# Fitting a Minibinder to a MaoC-like Domain

The surface covered by this binder belongs to a MaoC-like domain-containing protein from Viridibacillus. It comprises an exposed strand edge and a neighbouring patch of helices and loops bearing both polar and hydrophobic side chains. The 82-residue minibinder paired its second strand with that edge and laid its first helix across the patch. All structures and changes in binding described here were computed, not measured.

Target sequence: MVAFTRGDYVCENESVIISANDVKKYAETSNDFNAIHLDFQSAVEAGFEREIVHGMLVMGIAESRLSVVFPTSFVVSYETKFLHPVLVGELLTISYVVIDEDLDFITIKIEVTIENGKIAIIGVIQFTNVGG

Starting binder: RELTLRLTFPRPRVGDPEADEEAARAKAKQATEKGMAFANPLLDGLIPAAFASGSDTEVSMRVDVDIDPDTITVTVRARELN

In silico complex, binder last:
Amino acid sequence: MVAFTRGDYVCENESVIISANDVKKYAETSNDFNAIHLDFQSAVEAGFEREIVHGMLVMGIAESRLSVVFPTSFVVSYETKFLHPVLVGELLTISYVVIDEDLDFITIKIEVTIENGKIAIIGVIQFTNVGG
Amino acid sequence: RELTLRLTFPRPRVGDPEADEEAARAKAKQATEKGMAFANPLLDGLIPAAFASGSDTEVSMRVDVDIDPDTITVTVRARELN
């Protein structure tokens, strides 16, 4: 139903803050209690400014947003590169751009940008195209 | 270094083509979420090394969903490049 072309934004860029409580809840649901996400001292000892967000939590948020846009489609492939840690409580900007589209599939590039303008995460998700 | 997880599920069959497709989509979504959740702790073992001390190590993760007439297969690959 919704027609997209290469270069189109799928939806407006999203401003997101992932709180310590969000991270704590995700640790419980993912069974990932690595101290770099949950304990300030442990994160500092690992070389980070403070606790960092689970990488896949960020991409889970992005996928959830895309499920609203493509409610009858499902993921065919999902690739993520982790380029910079995301700090708990840091303001993120997430963009969603079509990079390929045909009758069978639509491919979306996801870029997660942190406050200083660095790209922390690049994701590429391929969905089944609706009606294809 | 590379870690691979492969999860295979029977494709659901209800007996109605439209319902079968919806059930397959739901199962694929569930399988993908499980695969991603399983992969996250493994990825955490790679991330500190990748970002500590200005490392040039790259960390990536890929999930592939293959839907065959009889099965749904989710493959998760986590990779570290030095």

Each trial altered the parent sequence, meaning the best design up to that point. All mutated residues belong to the binder.

## The middle of the helix

Trial 1 made N40S. Binder Asn40 had hydrogen-bonded to target Tyr26 and rested against Met56. With N40S, the predicted association improved greatly, and the variant became the parent sequence. Ser40 kept the Met56 contact and hydrogen-bonded to target Asp32, while binder Lys29, Thr32 and Ala37 gained contacts. A smaller polar side chain probably let the helix settle more closely.

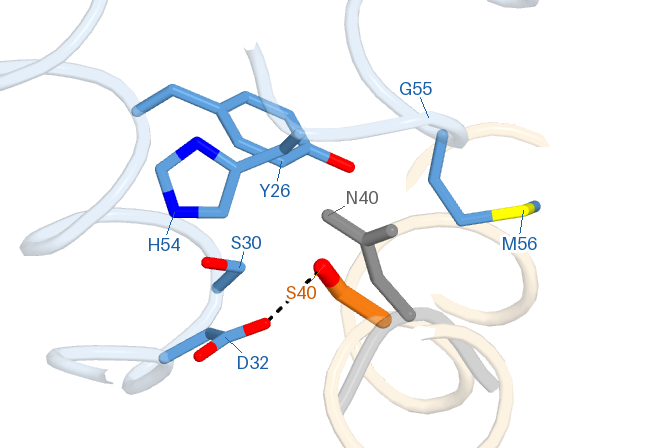
N40S near target Tyr26, Asp32 and Met56, with the old side chain gray, the new one orange and target residues blue. Each close-up shows one of several predicted models, with close polar atoms joined by dashes; a bond that most other predictions lack is treated as absent in the text.

Trial 2 made R25W+M36Y. Arg25 had touched target Thr72 and Phe74, and Met36 had lain against target Met56, Met59 and Tyr78. The variant was predicted to be the weaker binder. Trp25 reached target Phe74, Val76 and Thr128, but Tyr36 retained only Met56. A rigid ring may fit there less well than flexible methionine, although either mutation could be responsible.

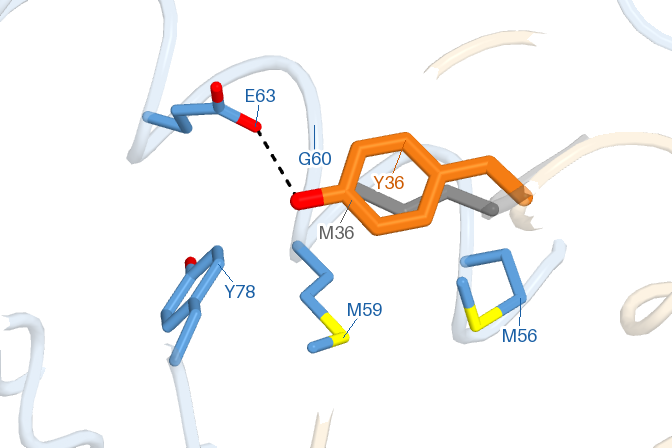
M36Y near target Met56, Met59 and Tyr78.

## The inner face of the strand

Trial 3 made M61F. Met61 had contacted target Met56, Met59 and Phe82, with a backbone hydrogen bond to Thr80. The modelled interface was plausibly less stable. Phe61 kept the same partners, so the contacts did not explain the decline; the ring may have crowded this hydrophobic site.

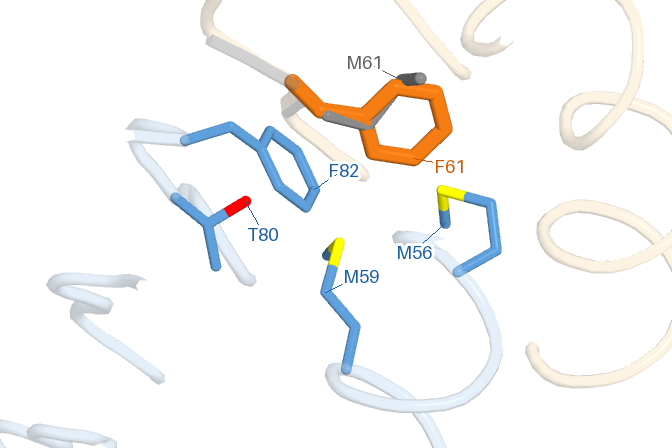
M61F among target Met56, Met59, Thr80 and Phe82.

Trial 4, A39L+M61I, replaced the same methionine along with helix residue Ala39, which had only grazed target Met56. The pair was computed to disfavor binding. Leu39 found no lasting partner, and Ile61 preserved methionine's contacts. Binder Ala28, Lys29 and Thr32 lost contacts, suggesting a helix shift that could not be assigned to either mutation.

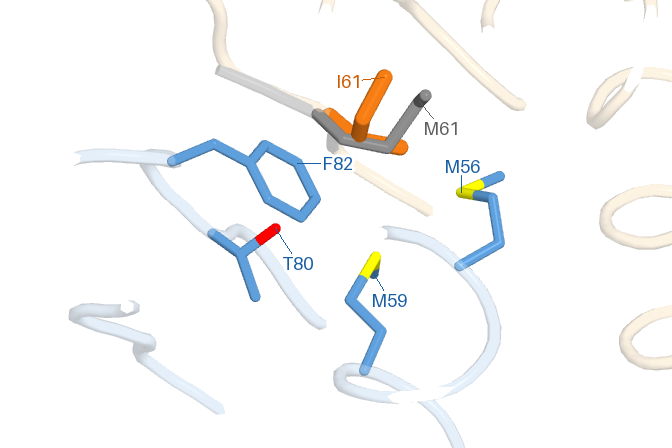
M61I among target Met56, Met59, Thr80 and Phe82.

## The polar patch and the strand beside it

Trial 5 made T32S+P48D in the helix. Thr32 had touched target Val75, and Pro48 had brushed target Phe48. The predicted association seemed to hold, and the parent sequence was retained. Ser32 lost Val75, while Asp48 hydrogen-bonded to target Asn34 and His37 but approached the like charge of Asp32. Gains and costs may have cancelled.

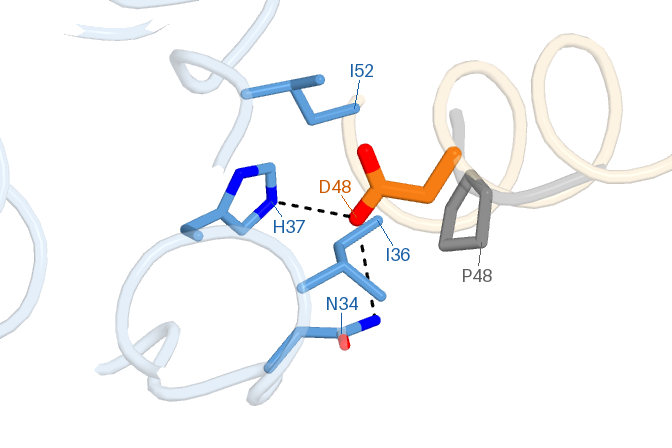
P48D near target Asn34, Ile36 and His37, with the old binder laid onto the new pose.

Trial 6 made K29H+D44E. Lys29 had hydrogen-bonded to the backbone of target Pro71, and Asp44 to target His37, close to Asp32. The variant was predicted to bind neither more strongly nor more weakly, and was set aside. His29 bonded to target Ser67, and Glu44 to the backbone of target Gly55 and Met56. Either acid could apparently find hydrogen-bond donors here.

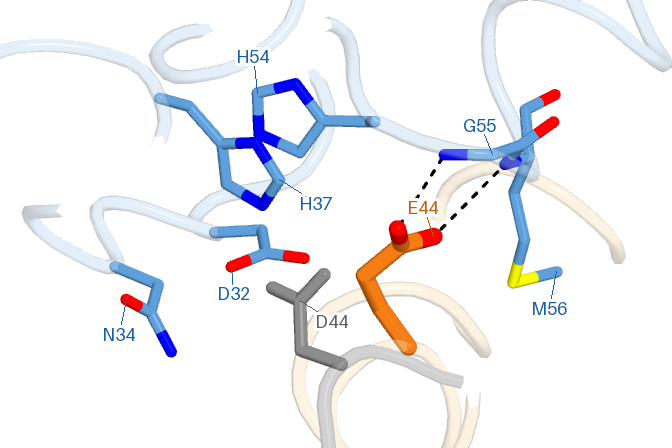
D44E near target Asp32, His37, Gly55 and Met56.

Trial 7 made V59F+D64A in the strand. Val59 had paired through its backbone with target Phe82, while Asp64 had scarcely reached target Val76 and Ser77. The modelled interface appeared much less stable. Both positions kept their contacts, leaving the large decline unexplained. Losing a strand-favoring valine for a bulky ring may have disturbed the binder's own packing.

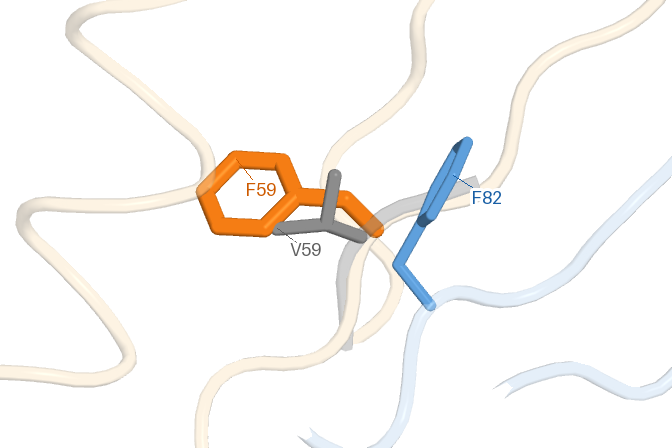
V59F beside target Phe82.

Trial 8 made S40Y+D44N. Ser40 had hydrogen-bonded to target Asp32, and Asp44 to target His37. The pair was predicted to disfavor binding strongly. Tyr40 touched only target Met56, and Asn44 exchanged His37 for Asp32. Relieving charge repulsion was evidently insufficient: bulk at position 40, loss of the carboxylate at 44, or both probably cost more.

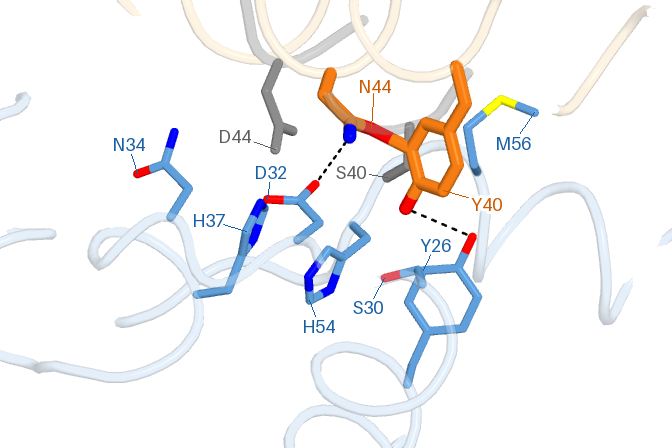
S40Y+D44N near target Tyr26, Asp32, His37 and Met56.

## Along the length of the helix

Trial 9 made A37V+P48V. Ala37 had rested on target Ser30, and Pro48 had made only glancing contact with target Phe48. The predicted association improved, and both mutations joined N40S in the parent sequence. Val37 covered target Thr29 and Ser30, Val48 reached target Ile36, and binder Ser40 gained a hydrogen bond to target Tyr26. Added nonpolar packing or removal of a helical proline could have helped.

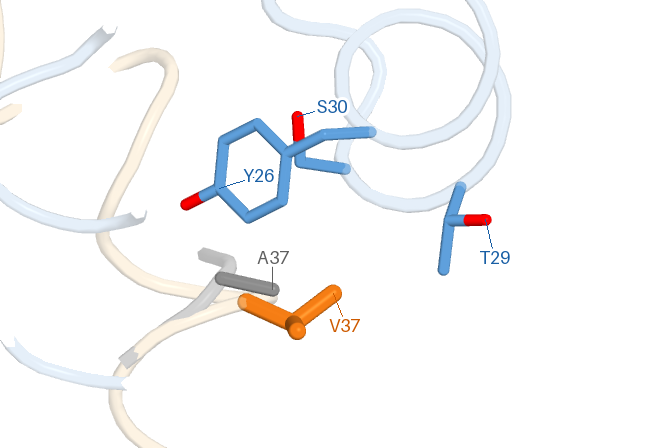
A37V beside target Tyr26, Thr29 and Ser30.

Trial 10 made K29V+P41K. Lys29 had by now hydrogen-bonded to the backbone of target Phe70, Pro71 and Ser73, and Pro41 had touched target Asn31 and Asp32. The variant was the weaker binder in the prediction. Lys41 bonded to the Asn31 backbone, but Val29 merely touched target Phe74. Valine's side chain cannot donate hydrogen bonds, which may have loosened the hold on that loop.

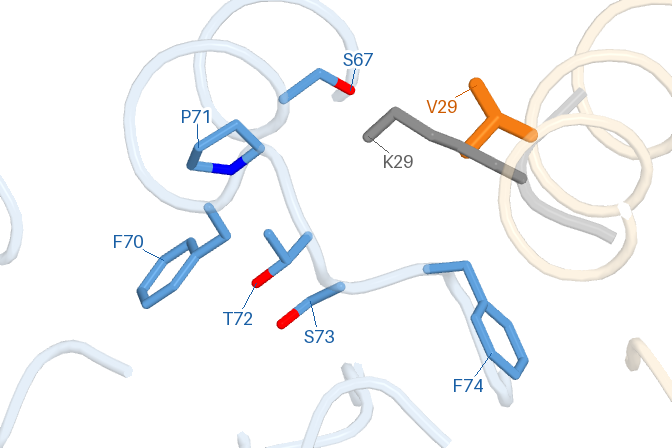
K29V beside the target loop from Phe70 to Phe74.

## The outer face of the strand

Trial 11 made E58D+R62V. Glu58 had lain against target Lys81, and Arg62 had formed a salt bridge with target Glu79. The computed interface was plausibly less stable. The shorter Asp58 made no persistent contact, and Val62 touched Glu79 without pairing its charge. Either loss might account for the result.

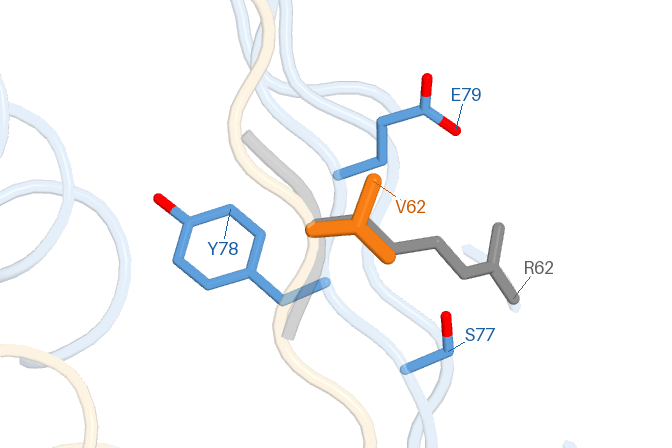
R62V opposite target Ser77, Tyr78 and Glu79.

Trial 12 made D64I, where the aspartate had skimmed target Val76 and Ser77. The mutation was predicted to be binding-neutral and was not kept. Ile64 only brushed Val76, suggesting that this side chain contributed little to the interface. That made V59F the likelier cause of the decline in trial 7.

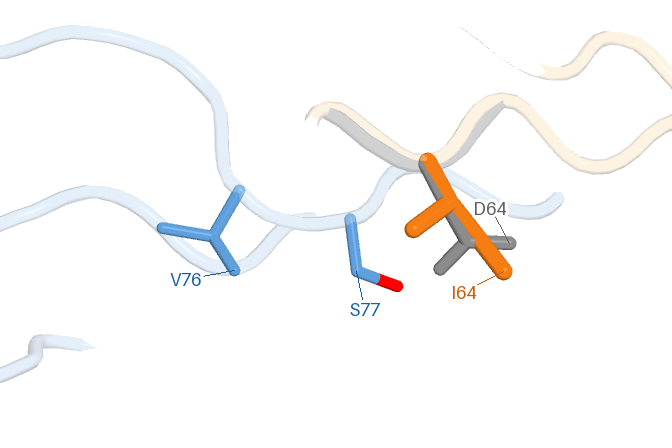
D64I near target Val76 and Ser77.

## The helix against the target loops

Trial 13 made A28F. Ala28 had sat against target Phe74. With this mutation, the predicted association deteriorated sharply. Phe28 contacted target Val75 instead, while binder Lys29 and Ser40 lost hydrogen bonds to target Phe70 and Asp32, respectively. The ring probably needed more room than was available and displaced the helix.

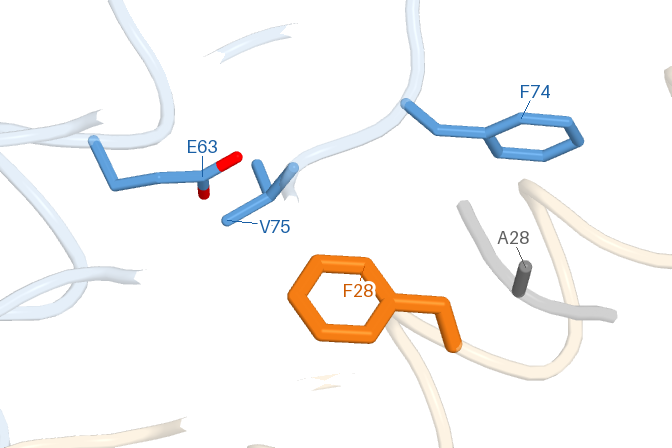
A28F near target Glu63, Phe74 and Val75.

Trial 14 made S40A+F51L. Ser40 had hydrogen-bonded to target Tyr26 and Asp32, and Phe51 had nestled among target Phe48 and residues Phe82 to Pro85. The variant was computed to bind more weakly. Ala40 touched target Tyr26 and Met56 without those bonds, and Leu51 lost target Leu83. The missing hydroxyl, the missing ring or both may have mattered.

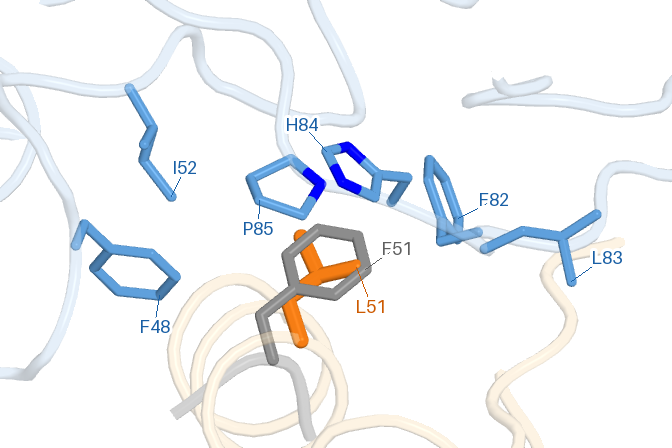
F51L among target Phe48, Phe82, Leu83, His84 and Pro85.

Trial 15 made K29R+S60Q. Lys29 had held the target backbone around Pro71, and strand residue Ser60 had touched target Lys81. The modelled interface was plausibly as stable as before, so the parent sequence stood. Arg29 bonded to the backbone of target Thr72, and Gln60 to target Glu79. One long hydrogen-bond donor apparently substituted for another at the loop.

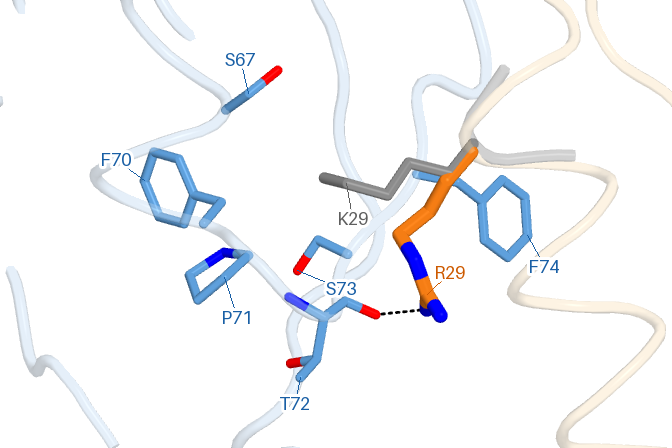
K29R beside target Pro71, Thr72, Ser73 and Phe74.

Trial 16 made D44H+A52I. Asp44 had hydrogen-bonded to the backbone of target Gly55 and Met56, and Ala52 had touched target Phe48. The pair strongly disfavored predicted binding. Ile52 kept its partner, whereas His44 bonded instead to target Asn34 and His37. Together with trials 6 and 8, this suggested a preference for a carboxylate, though position 44 was never changed alone.

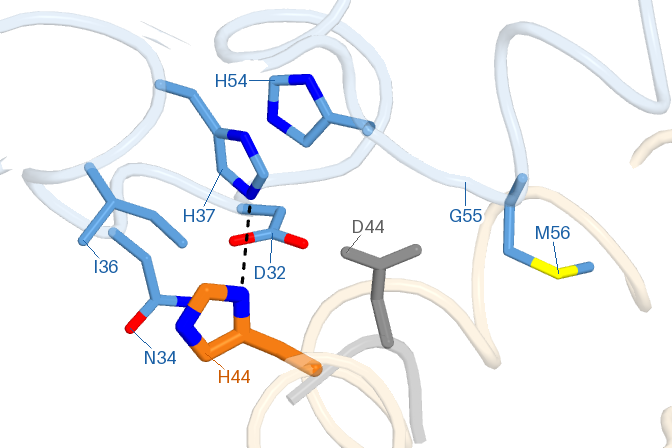
D44H near target Asn34, His37, Gly55 and Met56.

## The helix–strand junction and the strand's end

Trial 17 made L43F+M61V. Leu43 had lightly touched target Met56, and Met61 had contacted target Met56, Met59 and Phe82. The predicted association improved, and both mutations entered the parent sequence. Val61 kept the same partners, while Phe43 had no consistent target contact, so direct contacts offered little explanation. A larger helix residue and a smaller strand residue may have repacked the binder favorably together.

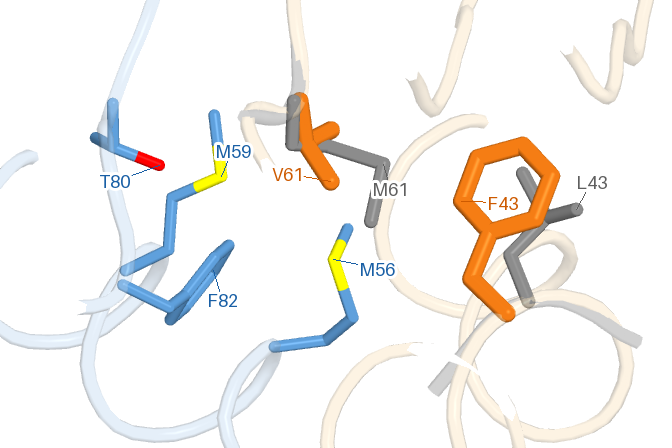
L43F+M61V near target Met56, Met59, Thr80 and Phe82.

Trial 18 made D66E, at a strand position without a stable target partner. The variant was predicted to be neither the stronger nor the weaker binder, and was not adopted. Glu66 also stayed clear of the target, which probably explains the indifference.

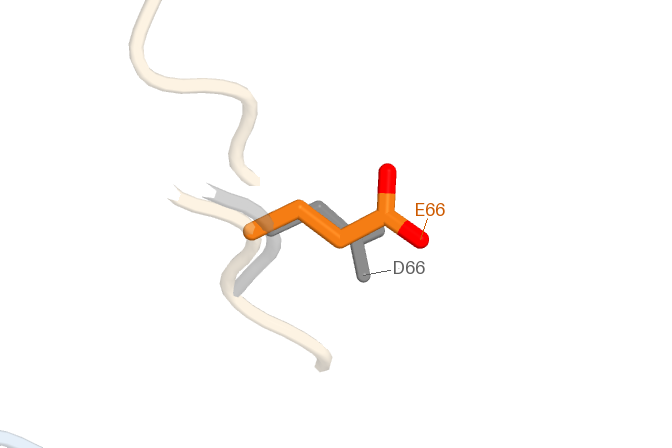
D66E, with no target residue close enough to be drawn.

## The assembled interface

The best design carried A37V+N40S+L43F+P48V+M61V. It was predicted to bind far better than the starting binder, and its interface was modelled with confidence.

Final binder: RELTLRLTFPRPRVGDPEADEEAARAKAKQATEKGMVFASPLFDGLIVAAFASGSDTEVSVRVDVDIDPDTITVTVRARELN

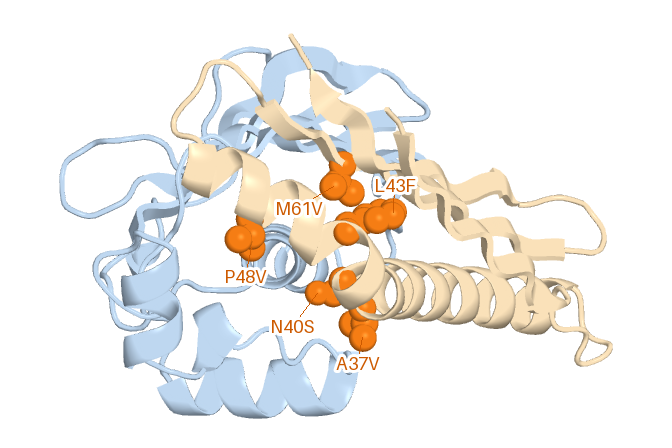
The final complex, with the target pale blue, the binder pale orange and the mutated side chains as orange spheres.

The predictions favored a helix with compact side chains where it approached the target closely: alanine at binder position 28 and, most clearly, serine at 40, facing target Tyr26 and Asp32. Paired mutations gave more tentative support to a long hydrogen-bond donor at 29, methionine at 36, valines at 37 and 48, an acid at 44 and phenylalanine at 51.

Along the strand, the favored design paired the backbones of binder residues 59, 61, 63 and 65 with the target edge, kept Arg62 opposite target Glu79, and combined Val61 with Phe43 in the helix. Positions 64 and 66 tolerated the single mutations tried. The main thing to avoid was new aromatic bulk at established contacts: it lowered predicted binding on its own at 28 and 61, and accompanied declines at 25, 36, 40 and 59.